Changing a nanobody's interface with a branched-chain amino acid transport protein

The starting design was a 123-residue nanobody set against a surface of helices and loops on its target, the high-affinity branched-chain amino acid transport ATP-binding protein. Every structure here was a computed model, and every binding outcome a prediction rather than a measurement.

Target sequence: MRFDDKRPALDSRQQAVKEKSTDAPLLEVSHLHGRYGQVQVINGISLSVHTGELVALVGGNGAGKTTLLHTLSGLHPPSAGTIRFAGNDITHWPAHRIVTAGICQVPEGRQVFAPLSVEDNLRLGAYRQHHDANWVRKEMERVYHLFPILQERCQQLAGTLSGGQQQMLAIGRALLGRPRLLLLDEPSMGLAPLLVDEIFRVIVELNAEGVTILLVEQNARAALAIAGRGYILETGRIVKTAPAADLLADDDVRRAYLGY

Starting nanobody: QVQLVESGGGLVQAGGSLRLSCAASGRSIDDFLMAWFRQAPGKEREFVAAVVEESLALYADSVKGRFTISRDNAKNTVFLQMNSLKPEDTAVYYCAAYELSLGGVSVGEADYWGQGTQVTVSS

Numbering runs sequentially along each chain and follows no antibody scheme. The nanobody's framework residues Phe37 and Phe47, with Tyr98 of CDR3, covered the target loop bearing Phe113, Pro115 and Leu116. Leu33 of CDR1, much of CDR2 and Leu100 of CDR3 lay along the target's helical stretch from Asp120 to His130. Further along CDR3, Leu102 reached the target strand at Gln105, and Val107 paired backbones with target Val112.

1. The first step combined V52M and E53Y in CDR2 with S106D in CDR3. Val52 and Glu53 had rested on target Tyr127, and Ser106 on Gln111. Judged against the starting design, the variant's predicted hold was looser. Met52 added target Leu124 and Tyr53 hydrogen-bonded to the backbone of Tyr127 and Arg128, but Asp106 made little contact. The nanobody shifted, parting its Phe47 from target Phe113 and its Ser55 from His130, which may have outweighed the local gains.

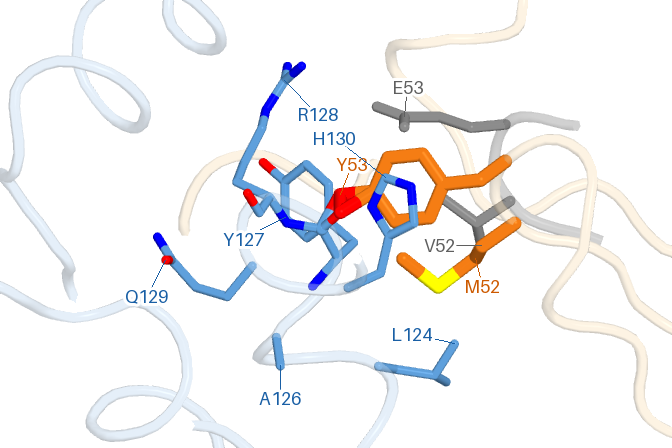
E53Y and V52M beside target Leu124, Tyr127, Arg128 and His130, with old side chains gray, new ones orange and target residues blue. Each close-up shows one of several predicted models, with close polar atoms joined by dashes; the text counts only contacts that most of the models share.

2. G104A added a methyl group to a CDR3 glycine that had grazed target Arg173. Once it was made, the modelled interaction was preserved at about the starting level. Ala104 leaned on Arg173, apparently too small a gain to matter, and was not kept.

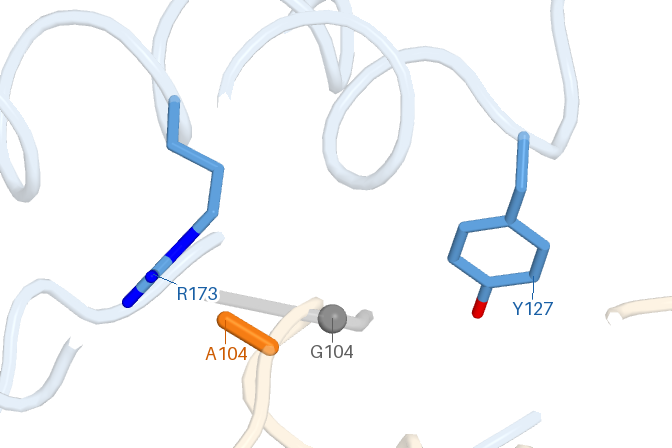
G104A with target Tyr127 and Arg173.

3. L102G removed the CDR3 side chain lying against target Ser73, Leu75 and Gln105. When it was introduced, predicted binding was essentially unchanged. Gly102 formed a backbone-to-backbone hydrogen bond with Gln105, perhaps offsetting the lost packing. The starting design remained the reference.

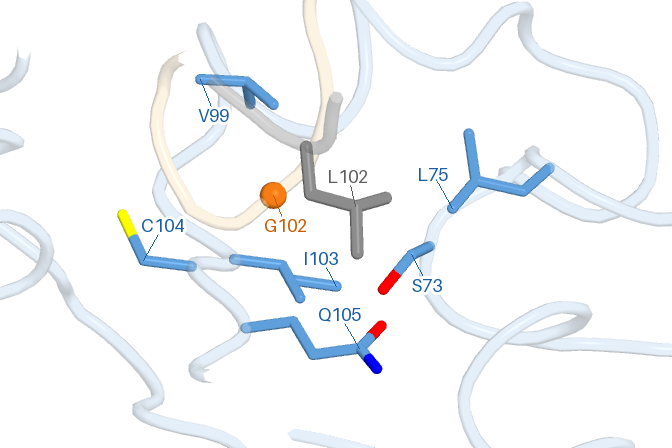
L102G with target Ser73, Leu75 and Gln105.

4. L100N put a polar amide in place of the CDR3 leucine resting on target Tyr127. It was predicted to be detrimental to binding. Asn100 found no stable partner, and binder Ser55 lost its packing against target His130. The tyrosine ring probably needed a nonpolar neighbour here.

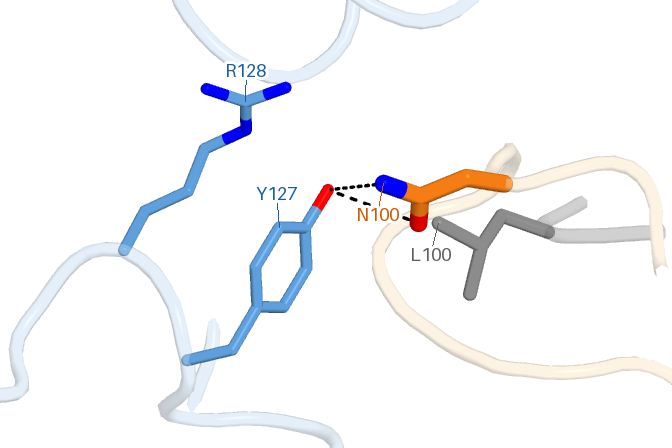
L100N with target Tyr127 and Arg128.

5. Here E53G, S101L and V107D were examined together. Glu53 had touched target Tyr127, Ser101 had no consistent partner, and Val107 had its backbone bond to Val112. Predicted binding was enhanced, and this became the best design so far. Leu101 gained a hydrophobic contact with target Leu75, whereas Gly53 and Asp107 only brushed the surface and binder Ser55 lost its bond to His130. The leucine was a plausible source of the gain, but no variant isolated it.

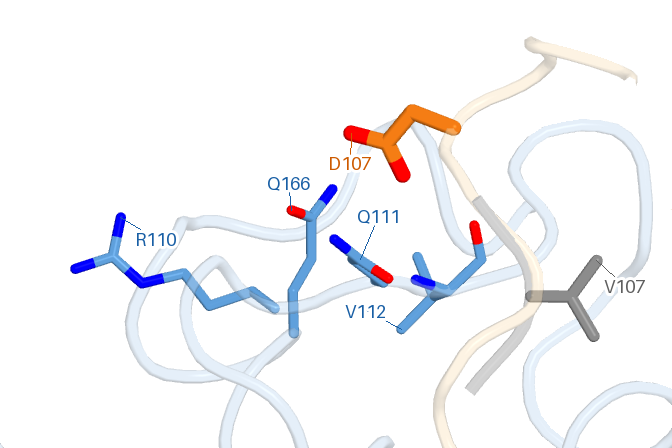
V107D with target Arg110, Gln111 and Val112, the old binder laid onto the new pose.

6. S55R lengthened a CDR2 residue that now only skimmed target His130. The computed affinity about equalled that of the best design so far. Arg55 lay against the histidine, a contact that may only have repaid the cost of ordering a flexible side chain. Serine stayed.

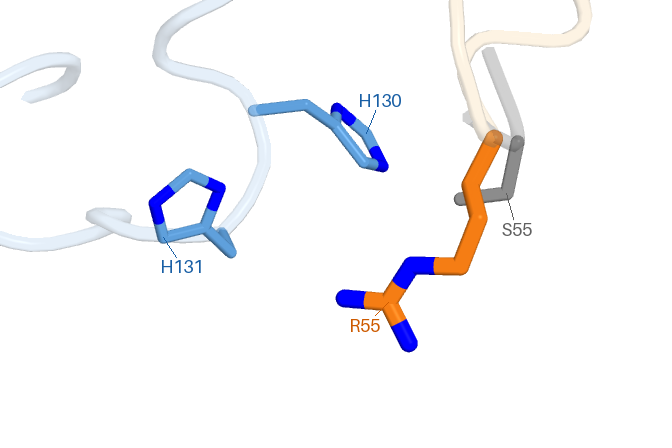
S55R with target His130 and His131.

7. L100M exchanged the leucine on target Tyr127 for an unbranched side chain. The modelled hold was neither firmer nor looser, and leucine was retained. Met100 kept the ring contact that asparagine had lost, suggesting that nonpolar character mattered more than exact shape.

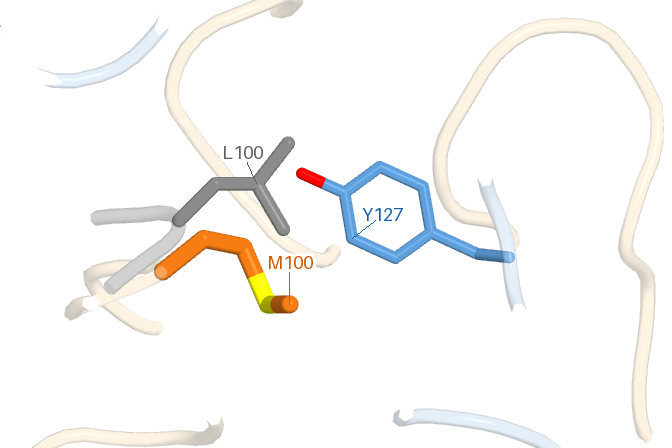
L100M with target Tyr127.

8. Y98H, L102V and D107Q all fell in CDR3. Tyr98 had lain on target Phe113, while Leu102 now sat loosely near Gln105 and Asp107 near Gln111. With these made, the predicted interaction was about as strong as before. His98 kept Phe113, Val102 nestled against target Cys104, Gln105 and Ala174, and Gln107 remained peripheral. Binder Ser55 also regained its bond to His130, yet the added contacts brought no clear advantage and the set was dropped.

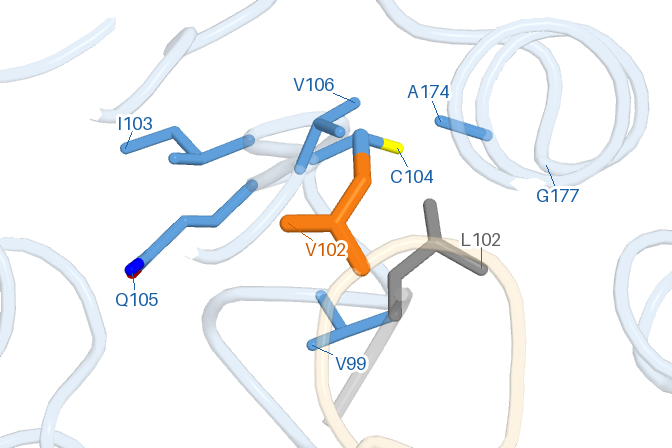
L102V with target Cys104, Gln105 and Ala174.

9. L58F placed an aromatic ring in CDR2, where leucine had touched target Leu116, Asp120 and Leu124. When it was introduced, predicted binding improved, and it was carried forward. Phe58 kept those partners and added Arg123, while binder Val52 took over from Leu56 in contacting target Leu124. The broader side chain probably filled the space between the target's loop and helix more completely.

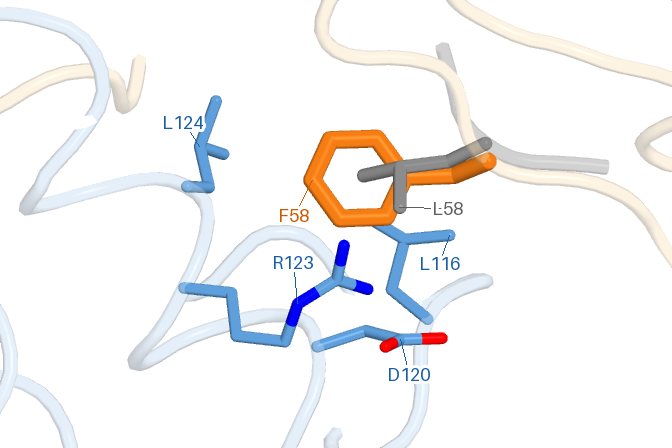
L58F with target Leu116, Asp120, Arg123 and Leu124.

10. F58M, Y98L and D107Y replaced that new ring, the tyrosine on target Phe113, and an aspartate whose backbone now bonded to target Gln111. Relative to the best design so far, the set was predicted to be detrimental. Met58 and Leu98 kept their predecessors' partners, and Tyr107 lay on target Pro115 instead of Gln111. Losing two aromatic faces or the hydrogen bond could have been responsible, but the effects could not be separated.

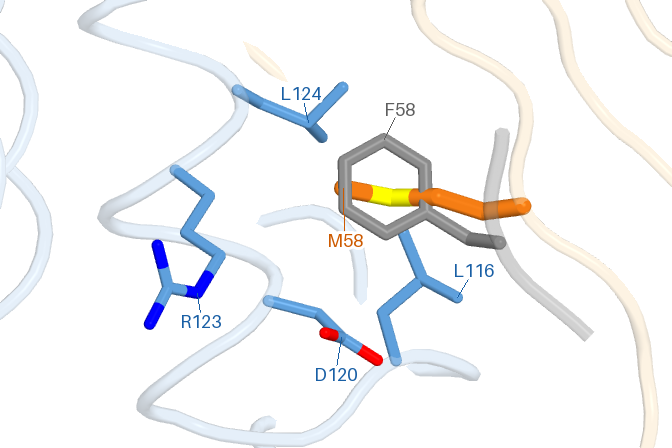
F58M with target Leu116, Asp120, Arg123 and Leu124.

11. Next came L56P, F58V and Y98S. Leu56 had covered target Tyr127 and His130, Phe58 the patch around Leu116 and Arg123, and Tyr98 Phe113. Predicted binding was greatly diminished. Pro56 scarcely reached His130, Val58 lost Arg123 and Leu124, and the pose moved, although Ser98 still met Phe113. Shrinking three interface side chains at once probably removed too much buried surface, and proline may also have strained CDR2.

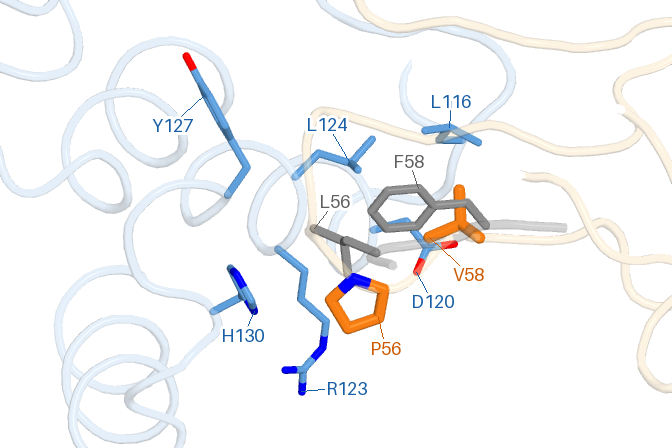
F58V and L56P with target Leu116, Asp120, Arg123, Leu124, Tyr127 and His130.

12. D31P in CDR1 accompanied L101I and S106G in CDR3. Asp31 had hydrogen-bonded to target His96, Leu101 had met Leu75, and Ser106 had grazed Gln111. The expected affinity roughly matched that of the best design so far, and none was kept. Pro31 traded the hydrogen bond for packing on His96, Ile101 still met Leu75, and Gly106 stayed marginal, so each position retained its partner.

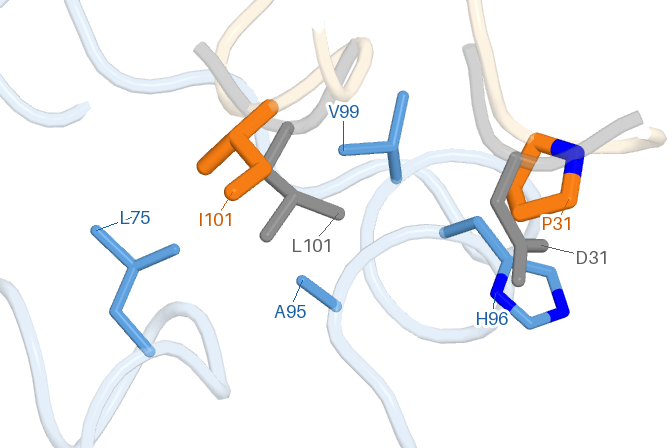
L101I and D31P with target Leu75 and His96.

13. E54D was paired with L102G. Glu54 in CDR2 had no lasting contact, while Leu102 lay against target Leu75, Gln105 and Pro107. Judged against the best design so far, the predicted hold was firmer, and both were carried forward. Asp54 hydrogen-bonded to target His130 and His131. Gly102 touched little, but neighbouring Leu101 paired backbones with target Gln105, and binder Asp30 and Asp31 gained contacts with His96. Since L102G alone had been neutral in step 3, the gain may have come from Asp54, from glycine suiting a loop that now held Leu101, or from both.

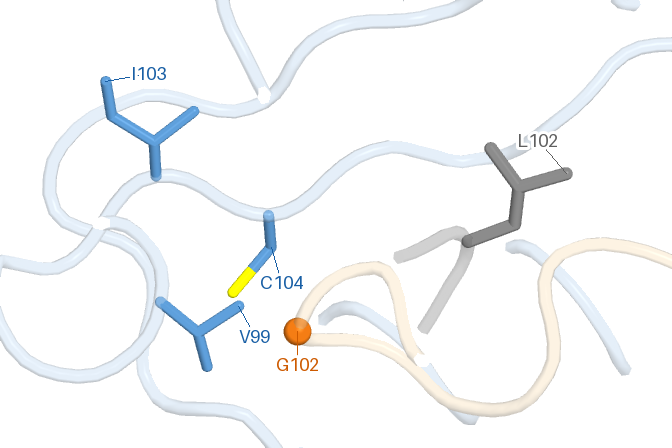
L102G with target Val99, Ile103 and Cys104, the old binder laid onto the new pose.

14. S55N and G102D changed a serine that was hydrogen-bonded to target His130 and the glycine lying lightly against Ile103 and Cys104. Once they were made, the modelled interaction was undermined. Asp102 contacted target Gln105 and Ala174, but Asn55 had no stable partner, binder Asp54 lost His130, and CDR1 loosened on His96. Partly burying a charge where leucine, valine and glycine had been tolerated may have been costly, as may disturbing the histidine bonds.

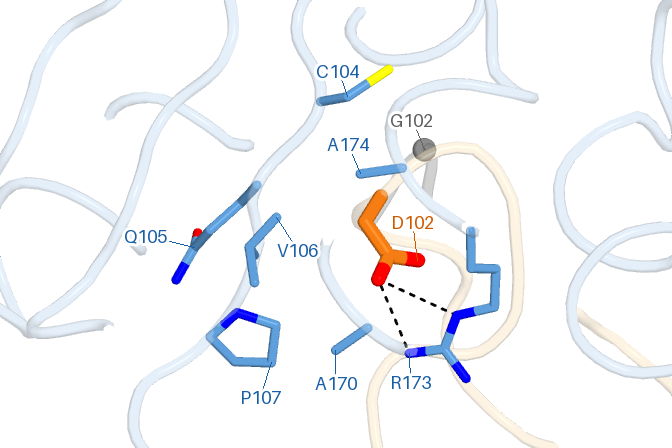
G102D with target Cys104, Gln105 and Ala174.

15. D30T, L56I and G104Y altered all three CDRs. Asp30 had touched target His96, Leu56 had covered Tyr127 and His130, and Gly104 had brushed Arg173. When they were introduced, predicted binding weakened. Ile56 kept its partners and Tyr104 met target Pro107, Gln111 and Arg173, but the nanobody shifted. Its Thr30 had no steady contact, and its Asp31 and Asp54 lost their bonds to His96 and His130, respectively. Tyrosine may have been too bulky where alanine had earlier fitted.

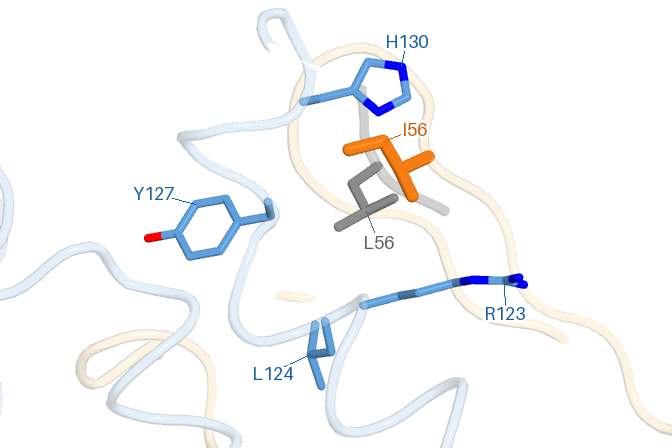
L56I with target Leu124, Tyr127 and His130.

16. Y98W and G103R enlarged two CDR3 residues, the tyrosine on target Phe113 and a glycine whose backbone bonded to target Arg173. The pair was predicted to be detrimental to binding. Trp98 stayed on Phe113, but Arg103 gave up the hydrogen bond and lay on target Leu75, which binder Leu101 no longer covered. CDR1 also lost contacts with His96. The arginine may have rearranged CDR3, though tryptophan could have contributed.

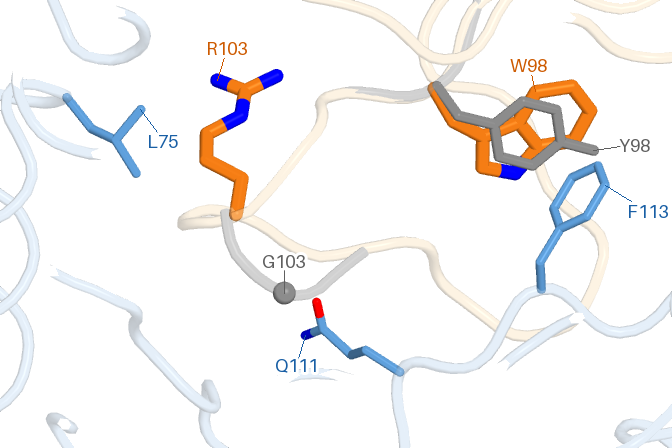
G103R and Y98W with target Leu75, Gln111 and Phe113, the old binder laid onto the new pose.

17. Here E99D and G103D were examined in CDR3, where Glu99 had rested on target Leu75 and Gly103 had bonded to Arg173. Predicted binding was diminished. The shorter Asp99 lost its contact, Asp103 lay against target His70 and Pro107 instead of Arg173, and the pose shifted, breaking CDR1's contacts with His96. Opposite charges at binder position 103 had now both accompanied losses, hinting that glycine's size or flexibility mattered, although neither substitution was made alone.

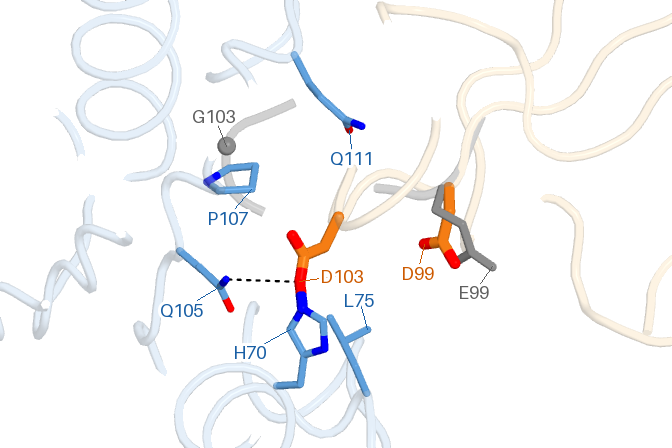
G103D and E99D with target His70, Leu75 and Pro107, the old binder laid onto the new pose.

The best design overall came from step 13 and carried E53G, E54D, L58F, S101L, L102G and V107D. It was predicted to bind far better than the starting design, and its interface was modelled with confidence.

Final nanobody: QVQLVESGGGLVQAGGSLRLSCAASGRSIDDFLMAWFRQAPGKEREFVAAVVGDSLAFYADSVKGRFTISRDNAKNTVFLQMNSLKPEDTAVYYCAAYELLGGGVSDGEADYWGQGTQVTVSS

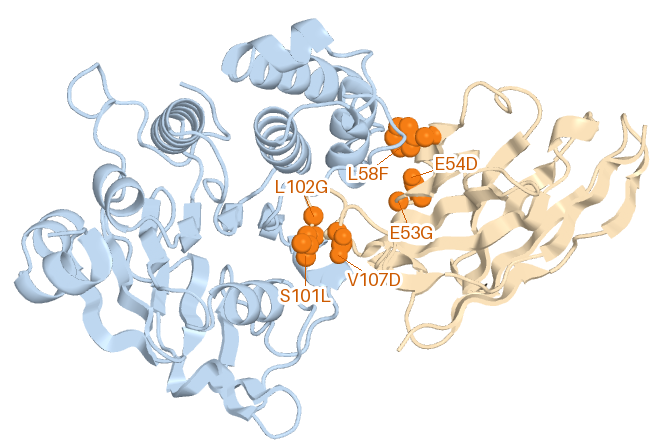
The whole final complex, with the target pale blue, the binder pale orange and side chains that differ from the start as orange spheres.

The predictions favored a hydrophobic centre to the interface. Binder Phe37, Phe47 and Tyr98 covered the target loop from Phe113 to Leu116, while binder Leu33, Val52, Leu56 and Leu100 covered helical Leu124 and Tyr127. The clearest lessons came from single substitutions: phenylalanine outperformed leucine at binder position 58, and position 100 suited nonpolar leucine or methionine better than asparagine.

Around that centre, on evidence mostly from combined substitutions, the models favored short polar side chains facing histidines, with binder Asp30 and Asp31 at target His96, and binder Asp54 and Ser55 at the His130 and His131 pair. In CDR3 they favored leucine or isoleucine at 101 against target Leu75, followed by small, flexible residues that allowed backbone hydrogen bonds to target Gln105 and Arg173. They disfavored shrinking binder positions 56, 58 and 98 together, and variants carrying a charge at 102 or 103 or a large ring at 104. New local contacts were a poor guide whenever the whole nanobody shifted and let go elsewhere.